# Side chains at the interface of a minibinder and an HTH domain protein

The target was the HTH cro/C1-type domain-containing protein from Mesoterricola silvestris.

Target sequence: MAVRILGGTPMNDQDAPFFQALGSRIASARKALNRTQQELADQLGVAQQTYAKWEMGRARIQVDMLPRLAQGLQVSMDELVGVKTGPQPKRGPANNFEKRIERMRKLPRTKQQLILDMLDAFLAKASH

Starting binder: SSFEEELAFALYALDEVIDYIENGNEFSDDFDWMSPDTQRRLGRALDENDAEAFVEIFEAAAAQ

Structure prediction before any mutation:
Amino acid sequence: MAVRILGGTPMNDQDAPFFQALGSRIASARKALNRTQQELADQLGVAQQTYAKWEMGRARIQVDMLPRLAQGLQVSMDELVGVKTGPQPKRGPANNFEKRIERMRKLPRTKQQLILDMLDAFLAKASH
Amino acid sequence: SSFEEELAFALYALDEVIDYIENGNEFSDDFDWMSPDTQRRLGRALDENDAEAFVEIFEAAAAQ
Repeated sequence: MAVRILGGTPMNDQDAPFFQALGSRIASARKALNRTQQELADQLGVAQQTYAKWEMGRARIQVDMLPRLAQGLQVSMDELVGVKTGPQPKRGPANNFEKRIERMRKLPRTKQQLILDMLDAFLAKASH
Repeated sequence: SSFEEELAFALYALDEVIDYIENGNEFSDDFDWMSPDTQRRLGRALDENDAEAFVEIFEAAAAQ
């Protein structure tokens, strides 16, 4: 398990999917509250850049921060960490992908191509 | 895996670009963590349809 370790960056391939999924849930919950990243960062006592990296899945979140984050986002700890014990949420990965496709279809064709080219460029750069 | 990680990062960036275009070519407050100069460079890349420039600038800013 040779990986980047310590706060501020993902540790390894096995840990990164967890923090990326967590970051996605954090971003969704914040946007549902109509709050900015700066507002949440101020409330949590962290820099906005640190908070933004959490949402991007580019940084580990210390475990003792999770309860405060759940409180600030007004979600349960179970919802924040992805424990599914009740009715399934409608916003699974496949559902999010379909919503992206619908939004892209409404854009001008040149912007649709731009977005596809961006995806290709991101994936070609891998691990940077 | 490494592919899933890069895809999730790309999709995060993609959602922000879609927001930019939908909002009349203006970045949301989610980009306030980047300097005004970085935001101008990202916006120029999008306006010029320069996907590689956008990705280079965005990845460099996110790695800080």

All structures and effects on binding described here were computational predictions, not measurements.

## The first helix and its supporting third helix

Introducing Leu11Glu and Phe58Val into the binder was predicted to leave binding intact. Position 11, in the first helix, still lay against target Arg100, and position 58, in the third, still met target Phe122. The starting design remained the running best.

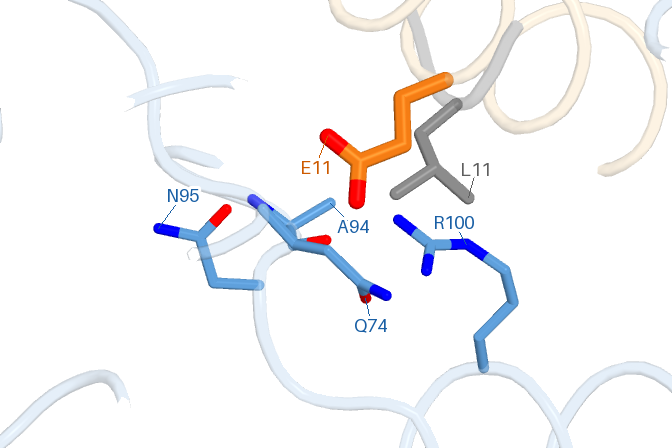
Leu11Glu near target Arg100, with the old side chain gray, the new one orange and target residues blue. Dashes in these pictures mark polar contacts in a single prediction; the text counts only contacts that most of the models share.

Once Leu11Arg and Ala63Glu were made, the modelled interaction was preserved. Arg11 put a like charge beside target Arg100, while Glu63, near the binder's C-terminus, gained a salt bridge to target Arg58. These effects may have cancelled, and neither substitution was kept.

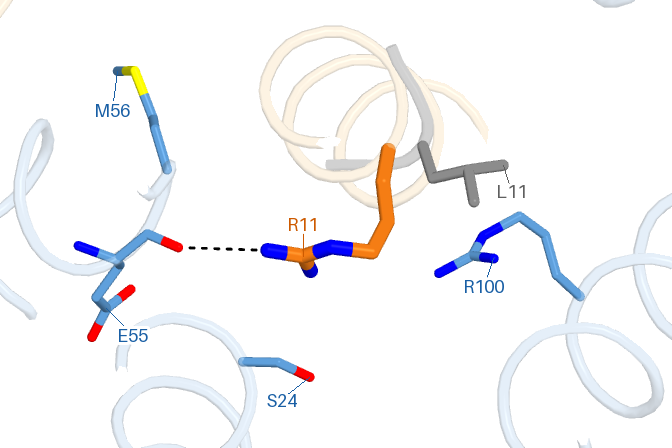
Leu11Arg with target Glu55, Met56 and Arg100.

Glu6Gln was likely beneficial for binding, and became the running best. Either side chain rested on target Ala126, but the pose shifted. Binder Phe3, Leu11 and Val17 reached target Ala21, Phe97 and Ile115, respectively, while binder Glu5 left target Gln20 and the like-charged Asp13. Replacing the acid with an amide may have allowed this better seating.

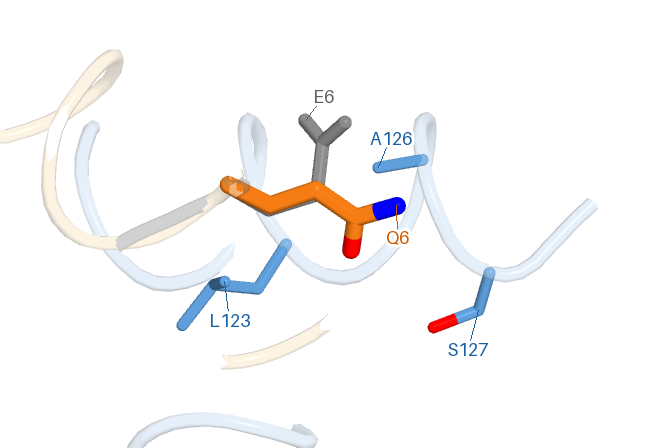
Glu6Gln with target Leu123, Ala126 and Ser127.

Introducing Leu14Ala and Val55Phe lowered predicted binding. In the first helix, Leu14 had touched target Arg100, Ile115 and Leu119, whereas alanine reached only Leu119. Phe55, in the third helix, found no partners beyond valine's, and the pose shifted. Lost hydrophobic packing was a plausible cause, though either substitution could have been responsible.

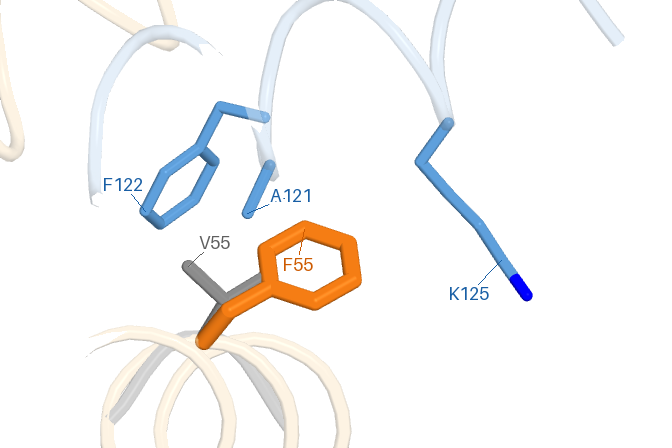
Val55Phe with target Ala121, Phe122 and Lys125.

Once Phe9Trp and Glu59Phe were made, the computed interaction was severely undermined. Trp9 only grazed target Phe122, on which the original ring had rested, while Phe59 kept glutamate's contacts with target Phe122 and Lys125. The pose shifted, suggesting that the added bulk fitted poorly between the binder's first and third helices.

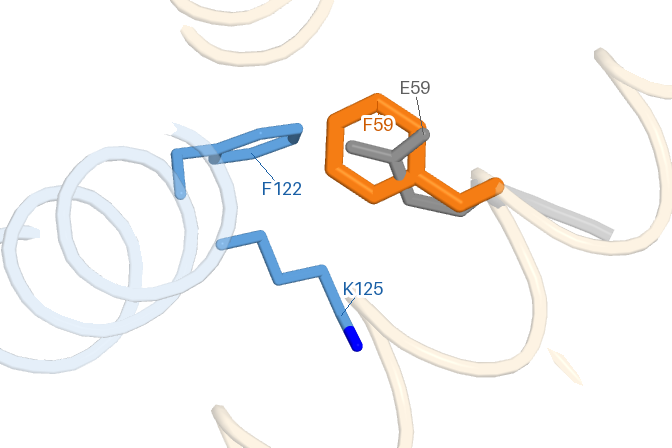
Glu59Phe with target Phe122 and Lys125.

Ile18Val with Asp50Leu was likely highly detrimental to binding. Ile18 had packed against target Arg103 and Met104, while the loop residue Asp50 had only brushed target Leu114. The variant could not be placed reliably on the target, so its contacts offered no explanation.

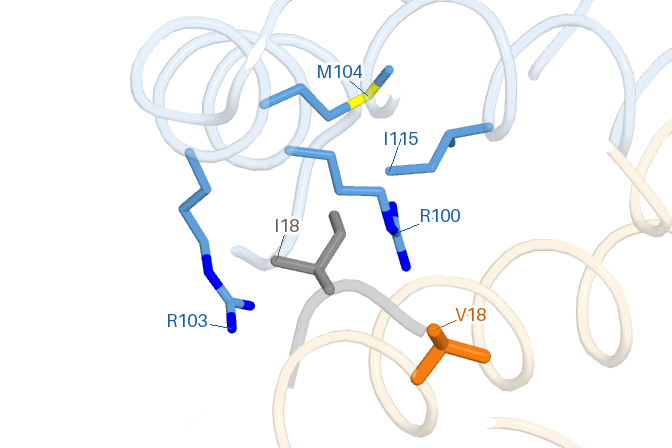
Ile18Val laid onto the earlier pose, with target Arg100, Arg103, Met104 and Ile115.

## The hydrophobic face of the first helix

Introducing Gln6Met lowered predicted binding. Methionine touched target Phe122 as well as Ala126, but the pose shifted, and binder Phe3 and Leu11 lost the contacts gained with glutamine. Being uncharged was apparently not enough at position 6, and Gln6 stayed.

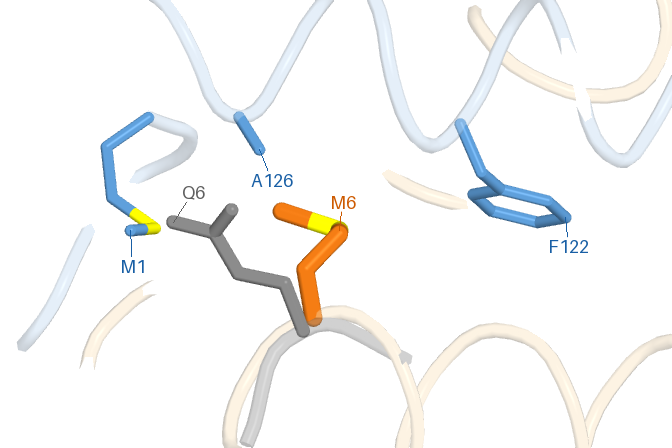
Gln6Met with target Phe122 and Ala126.

Once Leu7Met and Leu14Val were made, the modelled interaction was strengthened, giving a new running best. Leu7 had touched only target Val83, whereas the longer, flexible methionine also reached Phe18 and Leu119. Val14 gave up target Arg100 but kept Ile115 and Leu119. The pair probably fitted this hydrophobic surface better, though their contributions were not separated.

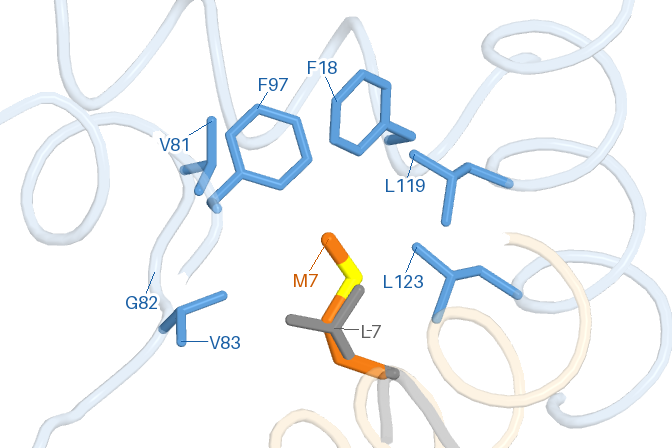
Leu7Met with target Phe18, Val83 and Leu119.

Ala13Trp with Leu46Tyr was likely very harmful to binding. Trp13 met target Phe122, as alanine had. Tyr46, in the second helix, kept the backbone hydrogen bond to target Lys111 and added packing against Lys111 and Leu114. These contacts did not explain the decline.

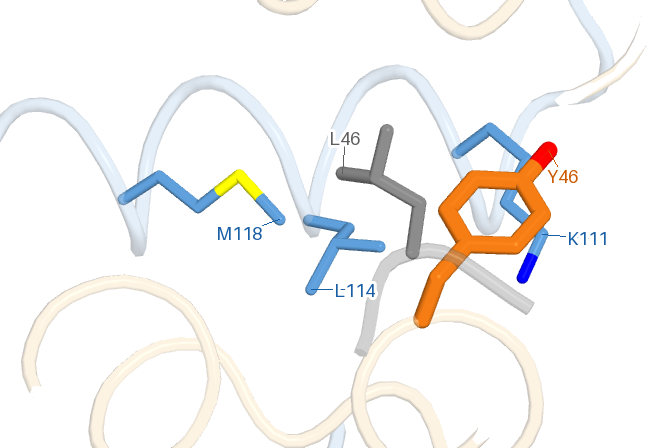
Leu46Tyr with target Lys111, Leu114 and Met118.

Introducing Leu11Glu and Ala13Trp sharply lowered predicted binding. Glu11 formed a salt bridge with target Arg100 but lost leucine's packing on Phe97 and Leu119. Trp13 moved from target Phe122 to Met118 and Leu119, and in the shifted pose binder Met7 lost its hydrophobic partners. Glu11 had been tolerated in an earlier background, so suspicion fell on the bulky Trp13, shared with the previous variant.

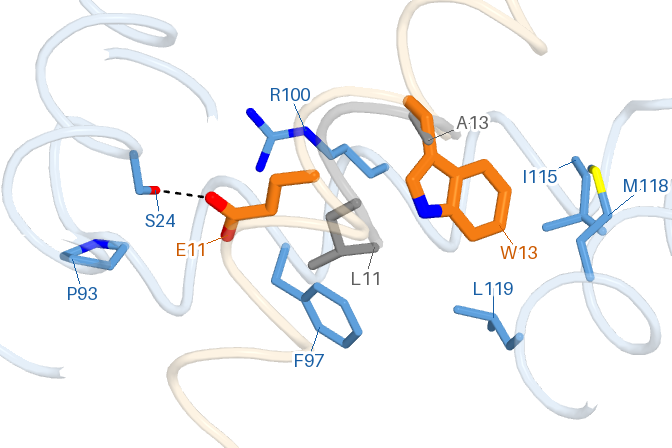
Leu11Glu and Ala13Trp with target Phe97, Arg100, Met118 and Leu119.

## Around target Phe122

Once Phe9Tyr and Phe54Tyr were made, the computed interaction was preserved, and the running best stood. Both rings still met target Phe122, and position 54, in the third helix, also kept target Met118. There was apparently room for the hydroxyl groups, but no net benefit.

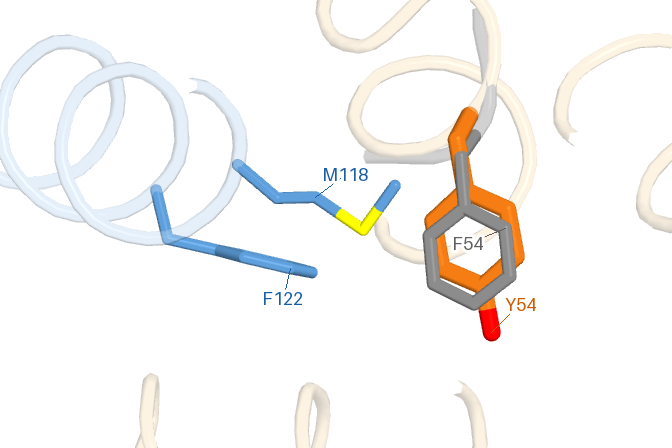
Phe54Tyr with target Met118 and Phe122.

Ala10Trp was likely highly detrimental to binding. Alanine had touched only target Phe122. Tryptophan added Ile115, Met118 and Leu119, with a hydrogen bond to the Ile115 backbone. However, the pose shifted and binder Met7 lost target Phe18 and Val83, suggesting that the large ring won its contacts by displacing the helix.

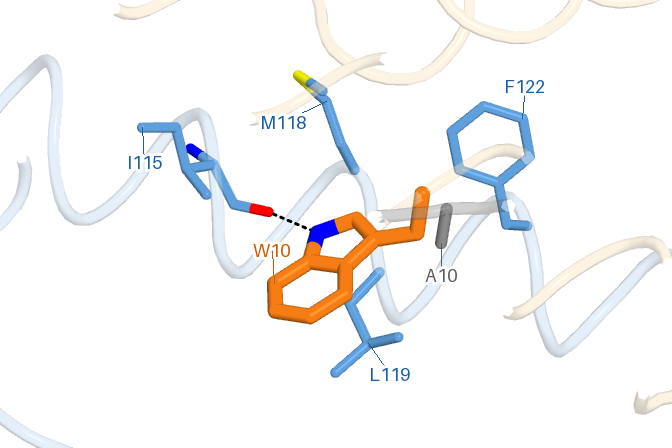
Ala10Trp with target Ile115, Met118, Leu119 and Phe122.

Introducing Ala10Tyr lowered predicted binding, though less than tryptophan had. The ring added target Leu123, but binder Gln6, Met7 and Phe9 lost target Ala126, Phe18 and Phe122, respectively. Alanine was retained, its small size probably letting its neighbours approach the target.

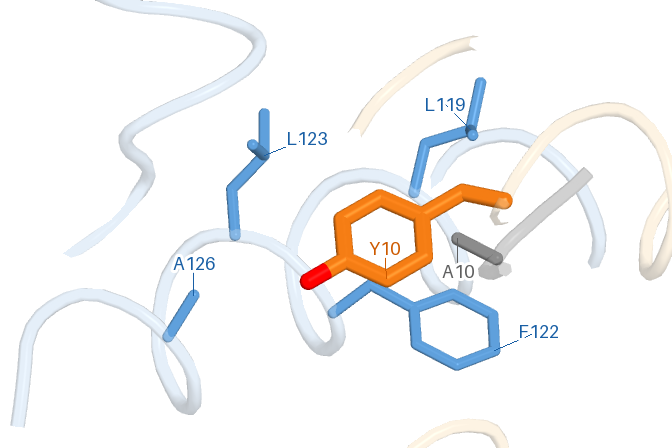
Ala10Tyr with target Leu119, Phe122, Leu123 and Ala126.

## The helix ends and the loop

Once Phe3Tyr and Glu59Ser were made, the modelled interaction was strengthened, and this variant became the running best. Tyr3 kept phenylalanine's packing on target Gly82 and Leu123, added Ala21 and Arg25, and hydrogen-bonded to the Val81 backbone. Ser59 left target Phe122 but stayed against Lys125, which gained a salt bridge to binder Glu56. Either the anchoring hydroxyl or the rearrangement at Lys125 could have helped.

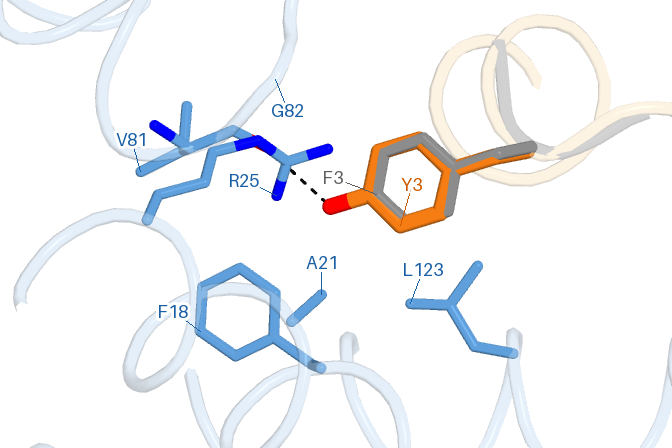
Phe3Tyr with target Ala21, Arg25, Val81, Gly82 and Leu123.

Ala10Ile with Asn49Trp was likely very damaging to binding. Ile10 still met target Phe122, but binder Tyr3, Gln6 and Met7 all lost target Leu123. In the loop, Trp49 traded asparagine's hydrogen bond to target Lys111 for packing on Thr110 and Leu114. Crowding at position 10 would fit the earlier variants, though the lost bond may also have mattered.

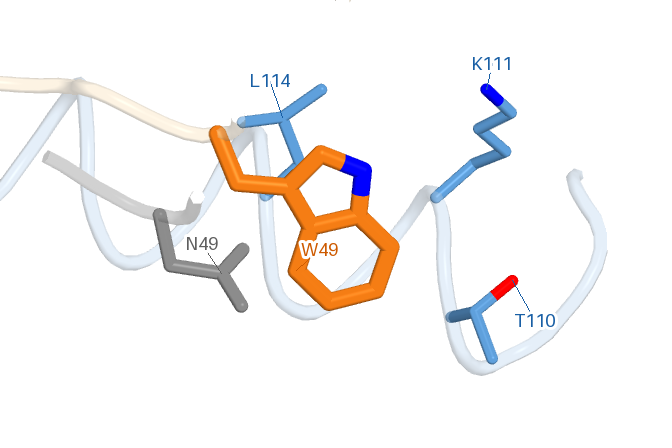
Asn49Trp with target Thr110, Lys111 and Leu114.

Introducing Tyr3Arg and Glu4Lys greatly lowered predicted binding. Arg3 held no stable contact, forfeiting tyrosine's packing and hydrogen bond, while position 4 remained peripheral, brushing target Thr85 instead of Lys84. Loss of the aromatic anchor was a likely cause, perhaps compounded by positive charge near target Arg25 and Lys84.

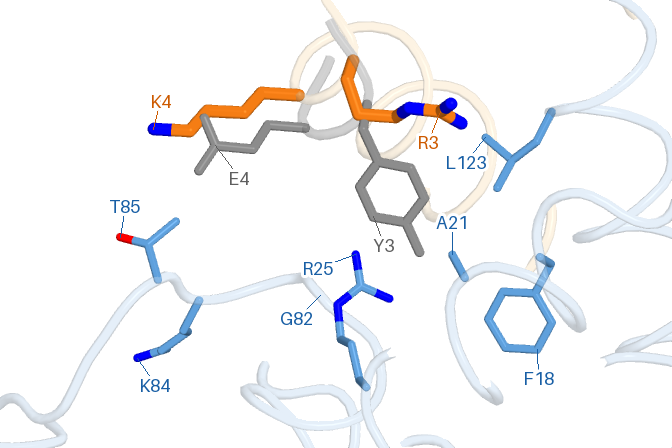
Tyr3Arg and Glu4Lys with target Arg25, Lys84, Thr85 and Leu123.

Once Val14Met and Glu22Tyr were made, the computed interaction was badly undermined. Met14 added target Arg100 and Met104 to valine's partners. Tyr22 replaced a salt bridge to target Arg103 with a backbone hydrogen bond and packing on Arg103 and Leu107. The lost charge pairing, or crowding at position 14, may have outweighed these gains.

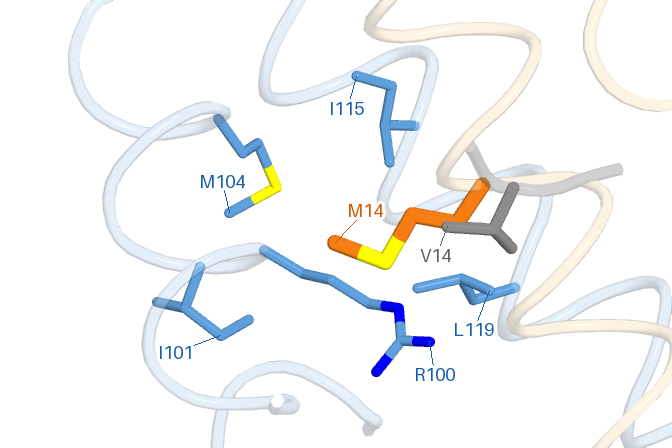
Val14Met with target Arg100, Met104, Ile115 and Leu119.

Phe9Glu with Asn49Ile was likely highly detrimental to binding. The binder adopted a different pose, in which neither new residue had a lasting contact. Glutamate presumably could not replace ring packing on target Phe122, and isoleucine's side chain could not hydrogen-bond to target Lys111.

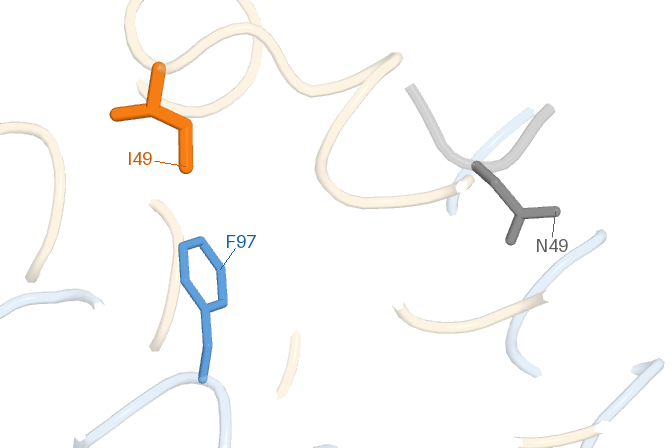
Asn49Ile with target Phe97, the old binder laid onto the new pose.

Introducing Tyr3Trp and Leu11Phe left predicted binding intact. Trp3 lost target Arg25 but kept the other packing and hydrogen-bonded to the backbones of Val81 and Gly82. Phe11 added target Val83 to leucine's partners. The larger rings seemed to fit without net advantage, and were not kept.

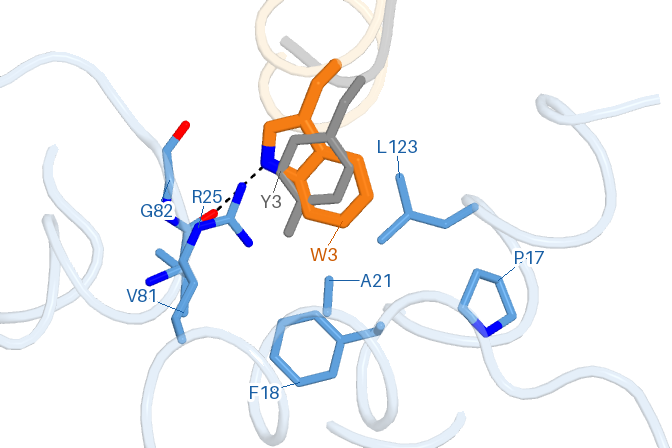
Tyr3Trp with target Ala21, Arg25, Val81, Gly82 and Leu123.

## What the target wanted

The best design overall carried Phe3Tyr, Glu6Gln, Leu7Met, Leu14Val and Glu59Ser. Its interface was modelled with confidence, and its predicted binding was far better than the starting design's.

Final binder: SSYEEQMAFALYAVDEVIDYIENGNEFSDDFDWMSPDTQRRLGRALDENDAEAFVEIFSAAAAQ

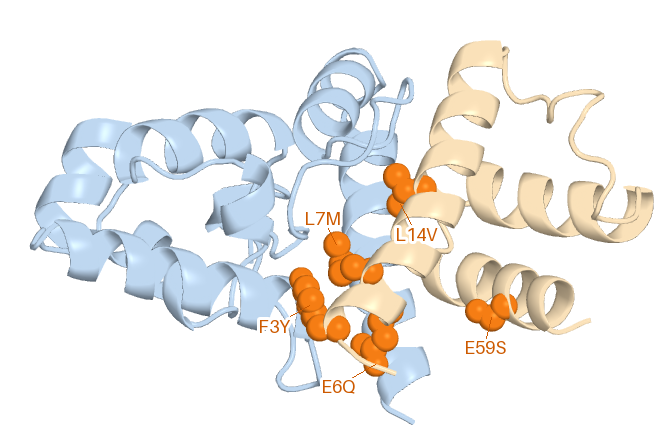
The final complex, with the target pale blue, the binder pale orange and side chains that differ from the start as orange spheres.

The predictions favored a first helix lying closely along the target's hydrophobic surface. At binder position 3, they favored an aromatic ring able to hydrogen-bond to the target backbone at Val81. Glutamine was preferred at 6, and Met7 with Val14 suited the surface spanning target Phe18, Ile115 and Leu119. Target Phe122 was best surrounded by phenylalanine or tyrosine at binder positions 9 and 54, with alanine at 10 and 13. Position 11 was comparatively tolerant.

The favored design also kept binder Ile18 against target Met104, and polar partners for the target's basic residues: Asp15 for Arg100, Asp19 and Glu22 for Arg103, Asn49 for Lys111, and Glu56, alongside the small Ser59, for Lys125. None of these was tested alone.

The predictions argued most directly against bulk at position 10. Paired substitutions also cautioned against tryptophan at 9 or 13, charge in place of the rings at 3 or 9, and hydrophobic or aromatic replacements at 22 or 49. Extra contacts at one residue were a poor guide, especially when its neighbours lost theirs.